How does a helical protein get a grip on the face of a beta sheet? The site on the bacterial protein ApaG is made mostly of strands, with aromatic and aliphatic side chains lying among charged and polar ones. A binder has to cover the greasy parts while leaving the polar groups with either water or a partner.

The ApaG sequence is: MSDCTTRGVRIQVAPAFHPERSDPGRQQWFFSYTVTVSNVGAAPVRLVSRHWIITDGSGHVEHVRGPGVVGEQPRLEPGASFEYTSFCHLPTPFGGMHGSYGMVRDDGERFDAQIDPFVLEDPSQVN

The starting design, a 65-residue minibinder, is: MSEEEYDEFISLVIEILRRYEKNGKMDDEMRDLFRQILEAYEAGDYERVDEAIDRLFDEYGNELA

The predicted pose of the binder on its target:
């Protein structure tokens, strides 16, 4: 679980492991994560880009950047939330993700809303 | 893994792809893979579902992340 608020934008992430799509014999571990982006501030904001930093259990790091999330650049009025689920696979039974969403206010000001680190893990491989 | 957990995973993939379709963000290849997933799932052909999902993540994993 991850929960972080940056300048009135709250980012919550709930990861899950999917053994049905994973194959340890092929070094393939599948995870999903559900993100809730909430505007707990007083002014509107729009999510325009994403940056994920993904670390596997060997220490290999991959960066993923793109416009928006799930094909959208949602605009959030004060009190609004946007929720989506996506996927990540790793060549190891554990790893981590963190990053940021690029945000824009109506006056053109930009800032990054932080995504606090969370663990991706196969619970059968813990210990 | 139980058949219920597998069906939940496939339903989640379908839900995400429907969002891309609704937002006009599918190219022709992604749409073709989506159709293949839907057809294979309706037919109960889980090997074909897995193959199509594997191709989906091979080609679109970064965009789906």
């Amino acid at each position: 679980m991850s929960d972080c608020t940056t300048r009135g934008v709250r980012i919550q992430v709930a990861p899950a492991f999917h053994p049905e799509r994973s194959d340890p014999g092929r070094q393939q571990w599948f995870f999903s994560y559900t993100v809730t982006v909430s505007n707990v501030g007083a002014a509107p904001v729009r999510l325009v880009s994403r940056h994920w930093i993904i670390t596997d259990g060997s220490g290999h790091v991959e960066h993923v950047r793109g416009p928006g999330v799930v094909g959208e650049q949602p605009r959030l009025e004060p009190g609004a939330s946007f929720e989506y689920t996506s996927f990540c696979h790793l060549p190891t039974p554990f790893g981590g993700m963190h990053g940021s969403y690029g945000m824009v206010r109506d006056d053109g000001e930009r800032f990054d809303a932080q995504i606090d680190p969370f663990v991706l893990e196969d619970p059968s491989q813990v210990n | 893994m139980s058949e219920e957990e597998y069906d939940e995973f496939i339903s989640l993939v379908i839900e995400i792809l429907r969002r891309y379709e609704k937002n006009g963000k599918m190219d022709d290849e992604m749409r073709d893979l989506f159709r293949q997933i839907l057809e294979a799932y309706e037919a109960g052909d889980y090997e074909r579902v897995d193959e199509a999902i594997d191709r989906l993540f091979d080609e679109y994993g970064n965009e789906l992340a």

At the outset, the binder's first helix runs across the target from His18, past Phe87, to the loop holding Val70, Gly71 and Glu72. Its third helix and tail meet target residues including Arg21, Arg50 and Val64. Each trial makes one edit to the template, meaning the best design so far. All structures and changes in binding here are computed, not measured.

What happens with phenylalanine in place of Tyr20? Predicted binding is essentially unchanged, and the template stays as it is. Either ring on the first helix rests against the target's Val70 and Gly71, so the hydroxyl seems to add little in this setting.

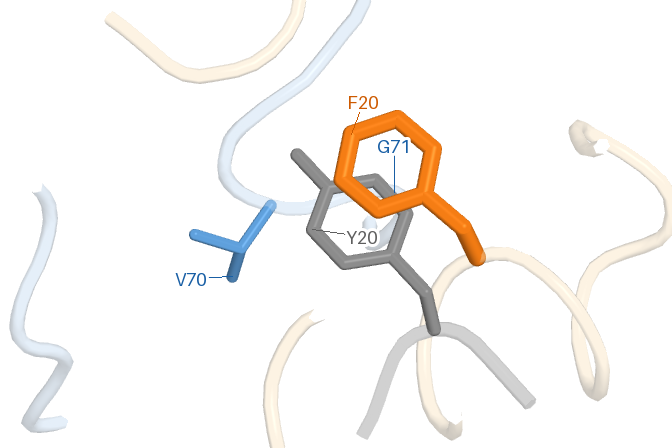
Phenylalanine (orange) in place of Tyr20 (gray), with the target's Val70 and Gly71 in blue. Only one of the repeated predictions is pictured each time, with dashes for its possible hydrogen bonds; the discussion ignores those that don't recur across predictions.

How does phenylalanine do in place of Tyr6? Computed binding holds about level, and the edit is not kept. This residue sits just ahead of the binder's first helix and leans on the target's Glu20 with or without its hydroxyl, which suggests that the ring supplies the contact.

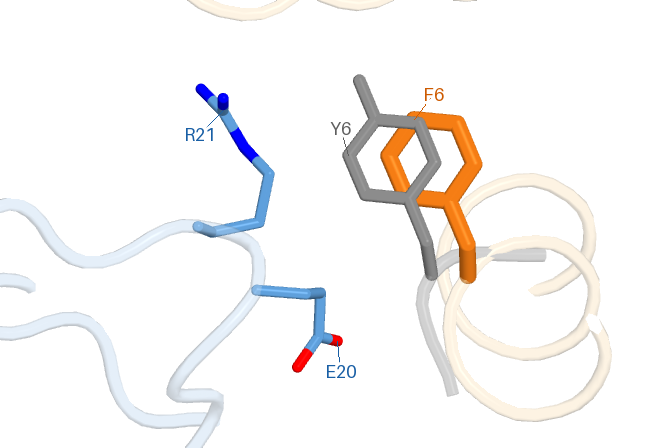
Phenylalanine in place of Tyr6, beside the target's Glu20 and Arg21.

What about alanine in place of Ile16? Predicted affinity rises sharply, and this design becomes the template. Isoleucine, midway along the first helix, presses on the target's Thr85 and Phe87, whereas alanine only grazes them. Elsewhere, binder Arg19 gains contact with target Tyr84, and binder Leu64 forms a hydrogen bond with target Phe87, backbone to backbone. Binder Asn23 and Glu63 lose their hydrogen bonds to target Glu72 and Arg50, respectively. A plausible reading is that the branched side chain props the helix off the sheet, and a methyl group lets it settle.

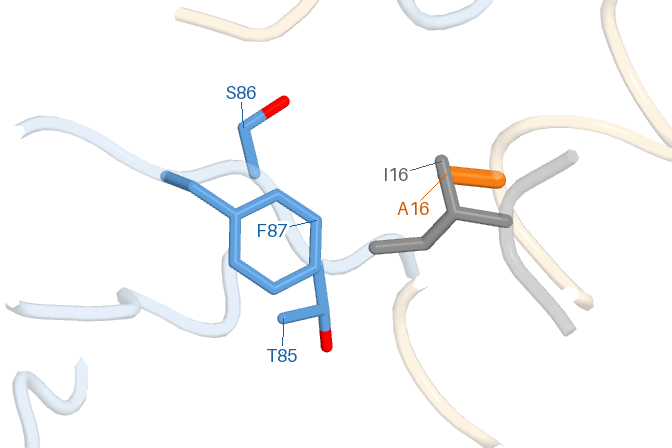
Alanine in place of Ile16, with the target's Thr85, Ser86 and Phe87.

What does tryptophan do in place of Val13? Computed binding goes down steeply, so valine stays. It reaches from the first helix to the target's Phe87, and there may be too little room for a double ring. The variant cannot be placed reliably on the target, however, so its contacts are unknown.

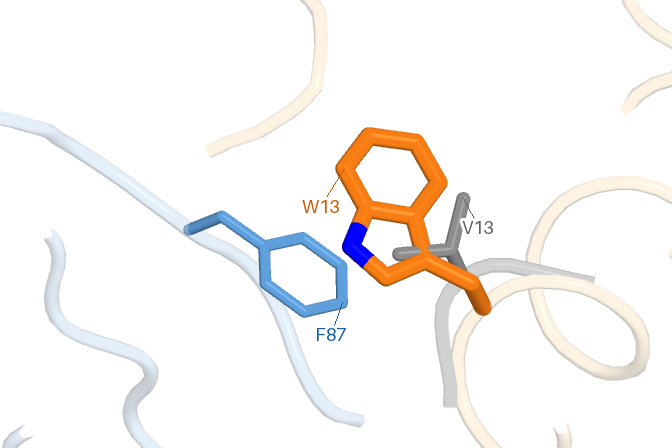
Tryptophan in place of Val13, laid onto the template's pose near the target's Phe87.

How does the design respond to leucine in place of Phe9? Predicted binding is reduced. Phenylalanine, early in the first helix, lies against the target's His18, Arg21 and Phe87. Leucine keeps those neighbours and adds target Glu20 and Phe30, but the new contacts of binder Arg19 and Leu64 disappear. Touching more residues need not mean fitting better, and a flat ring may suit this aromatic patch more than a branched chain does.

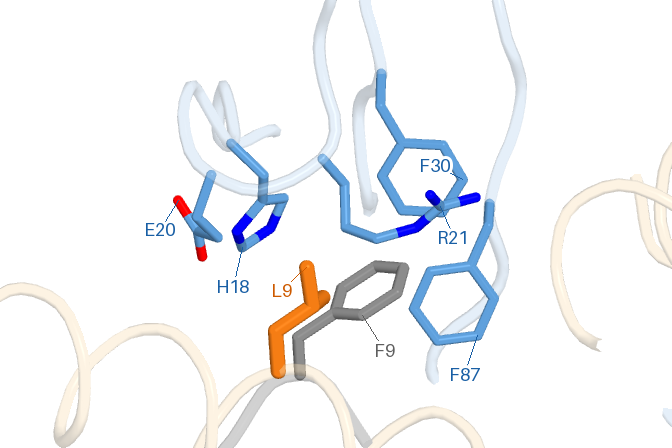
Leucine in place of Phe9, among the target's His18, Glu20, Arg21, Phe30 and Phe87.

And tyrosine in place of Phe9? Predicted binding is greatly improved, and the edit joins Ala16 in the template. Tyrosine retains the old ring's contacts, extends to the target's Phe30 and His89, and hydrogen bonds to that histidine. Binder Ile10 now meets target Arg21, binder Ala16 settles onto target Phe87, and binder Asn23 bonds to the backbone of target Val70. The third helix gives up some contacts, including a salt bridge from its Asp54 to target Arg21. The likely advantage is a ring that fits the patch while offering the histidine a polar partner.

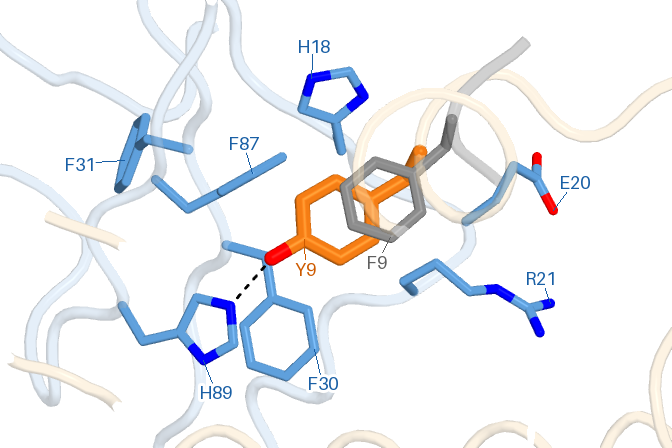
Tyrosine in place of Phe9, with target residues including His18, Arg21, Phe30, Phe87 and His89.

What comes of leucine in place of Ile53, on the third helix? Predicted affinity falls. Isoleucine only brushes the target's His89, while leucine lies against its Arg21, which also regains the salt bridge with binder Asp54. Meanwhile, binder Tyr9, Ile10 and Ala16 lose their respective contacts with target Phe30, Arg21 and Phe87. The third helix appears to gain at the expense of the first.

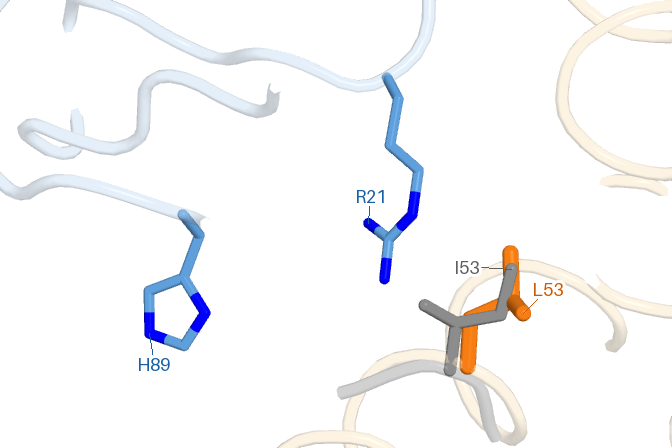
Leucine in place of Ile53, near the target's Arg21 and His89.

What does phenylalanine in place of Tyr20 do on the current template? This time computed binding goes down. The ring still covers the target's Val70 and Gly71, but binder Asn23 loses its bond to the Val70 backbone, and binder Ile10 leaves target Arg21. Both contacts are absent from the starting design, which may be why the same edit is neutral there and costly here.

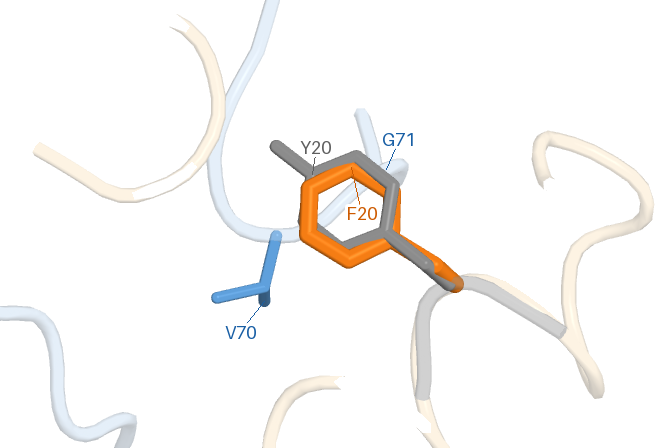
Phenylalanine in place of Tyr20, next to the target's Val70 and Gly71.

What is the effect of alanine in place of Glu8? Predicted binding is much reduced. Glutamate, at the start of the first helix, rests on the target's His18, while alanine finds no lasting contact. Binder Ile10 also parts from target Arg21, and binder Glu5 ends up near target Glu20, a like charge. Losing the longer side chain may unsettle this end of the helix.

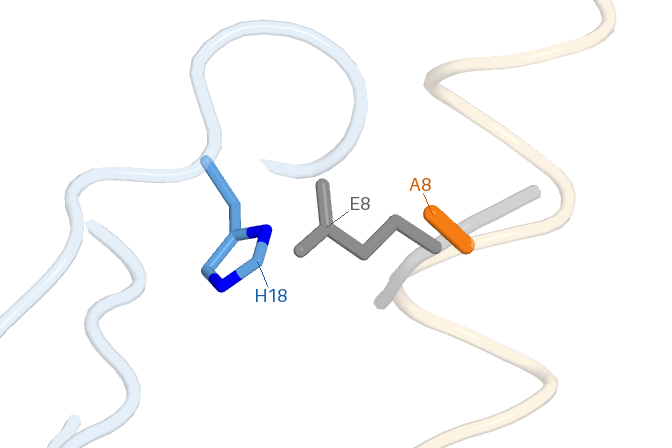
Alanine in place of Glu8, with the target's His18.

How does valine fare in place of Ala65, at the tip of the binder's tail? Predicted affinity drops. Both residues touch the target's Val64 and hydrogen bond through their backbone to its Arg50, and valine also reaches target Trp52. The contacts do not explain the loss, though the extra bulk may be awkward to accommodate.

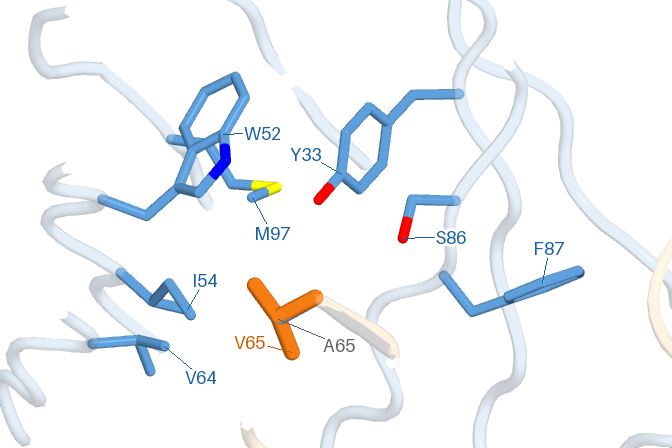
Valine in place of Ala65, with target residues including Trp52, Val64 and Phe87.

What follows from alanine in place of Asn23? Computed binding declines. At the far end of the first helix, asparagine lies against the target's Gly71 and Glu72, hydrogen bonding to that glutamate and to the backbone of target Val70. Alanine keeps only the Gly71 contact. An exposed loop offers polar groups that an amide can pair with and a methyl cannot, which probably accounts for the difference.

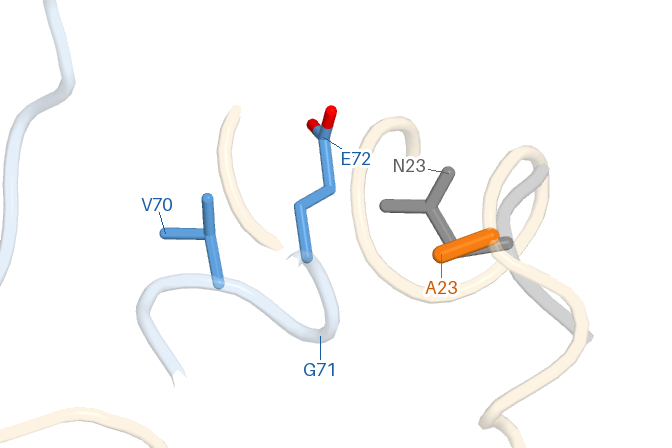
Alanine in place of Asn23, beside the target's Val70, Gly71 and Glu72.

What about alanine in place of Asn62, late in the third helix? Predicted binding is reduced. The bond from this residue's backbone to the target's Arg50 survives, but the one from its side chain to the backbone of target Arg65 is gone. The amide seems to help fasten this end of the binder to a strand.

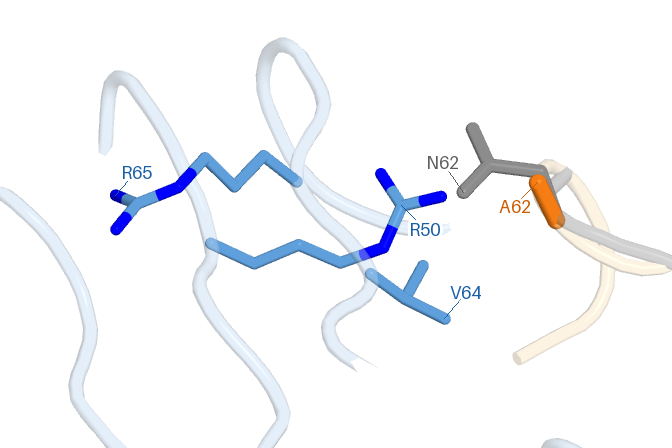
Alanine in place of Asn62, with the target's Arg50, Val64 and Arg65.

What happens with tyrosine in place of Ala65? Predicted affinity falls a long way. Alanine tucks against the target's Val64 with its backbone bonded to Arg50, but the tyrosine variant has no dependable placement from which to read contacts. Together with the valine trial, this suggests that the tail has little room to spare.

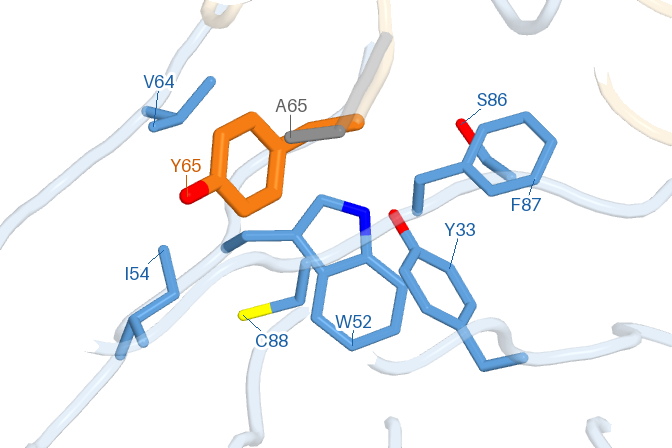
Tyrosine in place of Ala65, with target residues including Tyr33, Trp52, Val64 and Phe87.

How does tyrosine do in place of Arg19? Computed binding goes down sharply. From the first helix, arginine lies along the target's Val70 and Tyr84, forms a salt bridge with its Glu72 and hydrogen bonds to the backbone of its Glu83. How the variant sits is uncertain, but a neutral ring cannot make that salt bridge, a likely part of the cost.

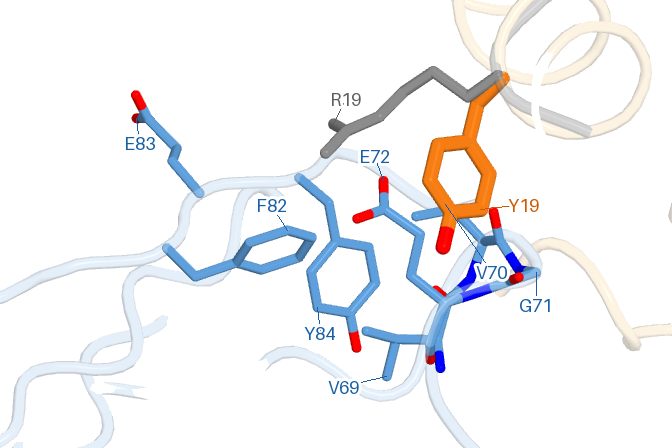
Tyrosine in place of Arg19, laid onto the template's pose near the target's Val70, Glu72, Glu83 and Tyr84.

And tryptophan in place of Arg19? Predicted binding is again greatly reduced, with no trustworthy arrangement of the complex. Tryptophan offers plenty of surface but no charge for the target's Glu72. Both aromatic edits point to a need for arginine's flexible reach and positive tip, although they cannot separate shape from charge.

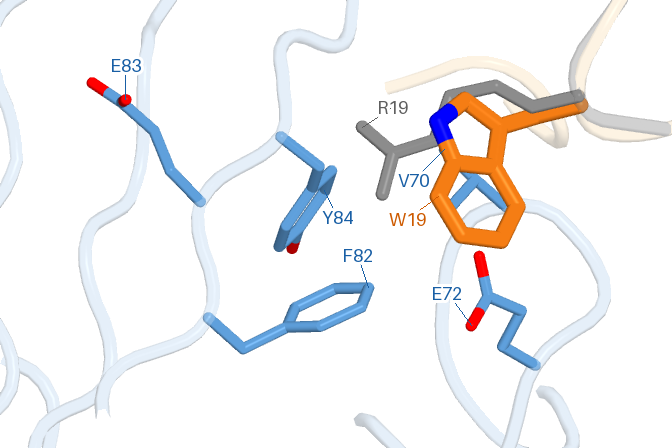
Tryptophan in place of Arg19, laid onto the template's pose near the target's Val70, Glu72, Phe82, Glu83 and Tyr84.

What does tryptophan do in place of Asn23? Predicted affinity falls steeply. The asparagine's hydrogen bonds give way to a ring spread over the target's Pro67, Gly71, Glu72 and Gln73, and the binder shifts position. Back along the helix, binder Tyr9 loses touch with target His18 and Phe87 and no longer hydrogen bonds to His89. Making room for bulk at one end apparently pulls the other out of place.

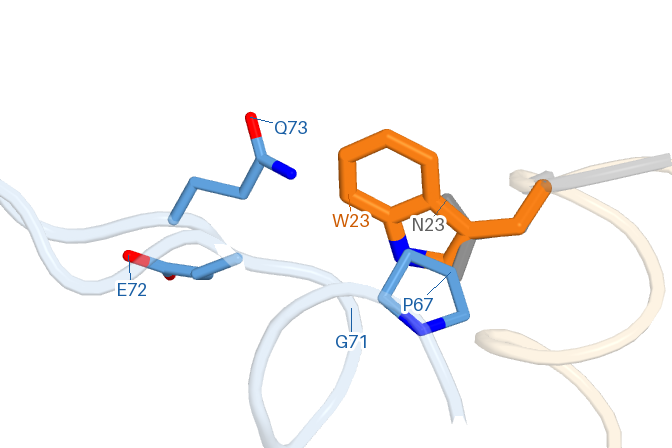
Tryptophan in place of Asn23, with the old binder laid onto the new pose by the target's Pro67, Gly71, Glu72 and Gln73.

What comes of glutamine in place of Asp54? Computed binding goes down by a wide margin. In the template, this third-helix aspartate forms a salt bridge with the target's Arg26, whereas glutamine hydrogen bonds to target Gln28. A neutral bond seems a poor substitute for the charge pair.

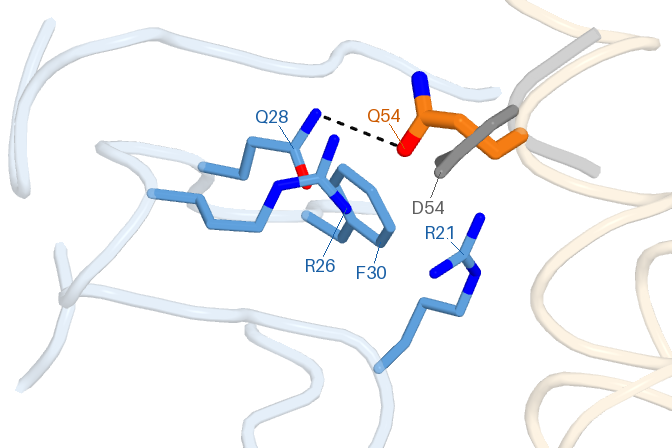
Glutamine in place of Asp54, with the target's Arg21, Arg26, Gln28 and Phe30.

The best design overall carries alanine in place of Ile16 and tyrosine in place of Phe9. Its predicted binding is greatly improved over the start, and its interface is modelled with confidence.

Its sequence is: MSEEEYDEYISLVIEALRRYEKNGKMDDEMRDLFRQILEAYEAGDYERVDEAIDRLFDEYGNELA

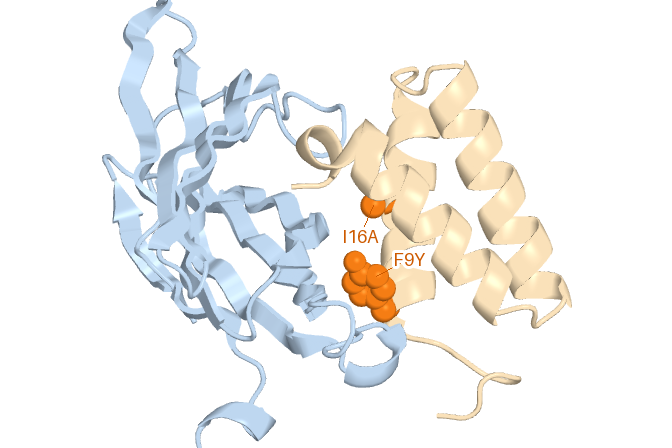
The whole final complex, with the target pale blue, the binder pale orange, and the binder's Tyr9 and Ala16 side chains as orange spheres.

Against ApaG, the predictions favor a first helix that lies close over the target's Phe87, with a small side chain at binder position 16 and a modest one, such as valine, at 13. At binder position 9 they favor tyrosine, whose ring joins the aromatic patch while its hydroxyl pairs with target His89.

Around that centre, they favor matched polar groups: binder Arg19 and Asn23 at the target's Glu72 loop, binder Asp54 opposite target Arg26, and binder Asn62 bonded to the backbone of target Arg65. The binder's Glu8 and Tyr20 are also worth keeping, as is a small Ala65. What they disfavor is large rings at binder positions 13, 19, 23 and 65, the removal of well-paired charges or amides, and edits that gain a local contact while loosening the first helix.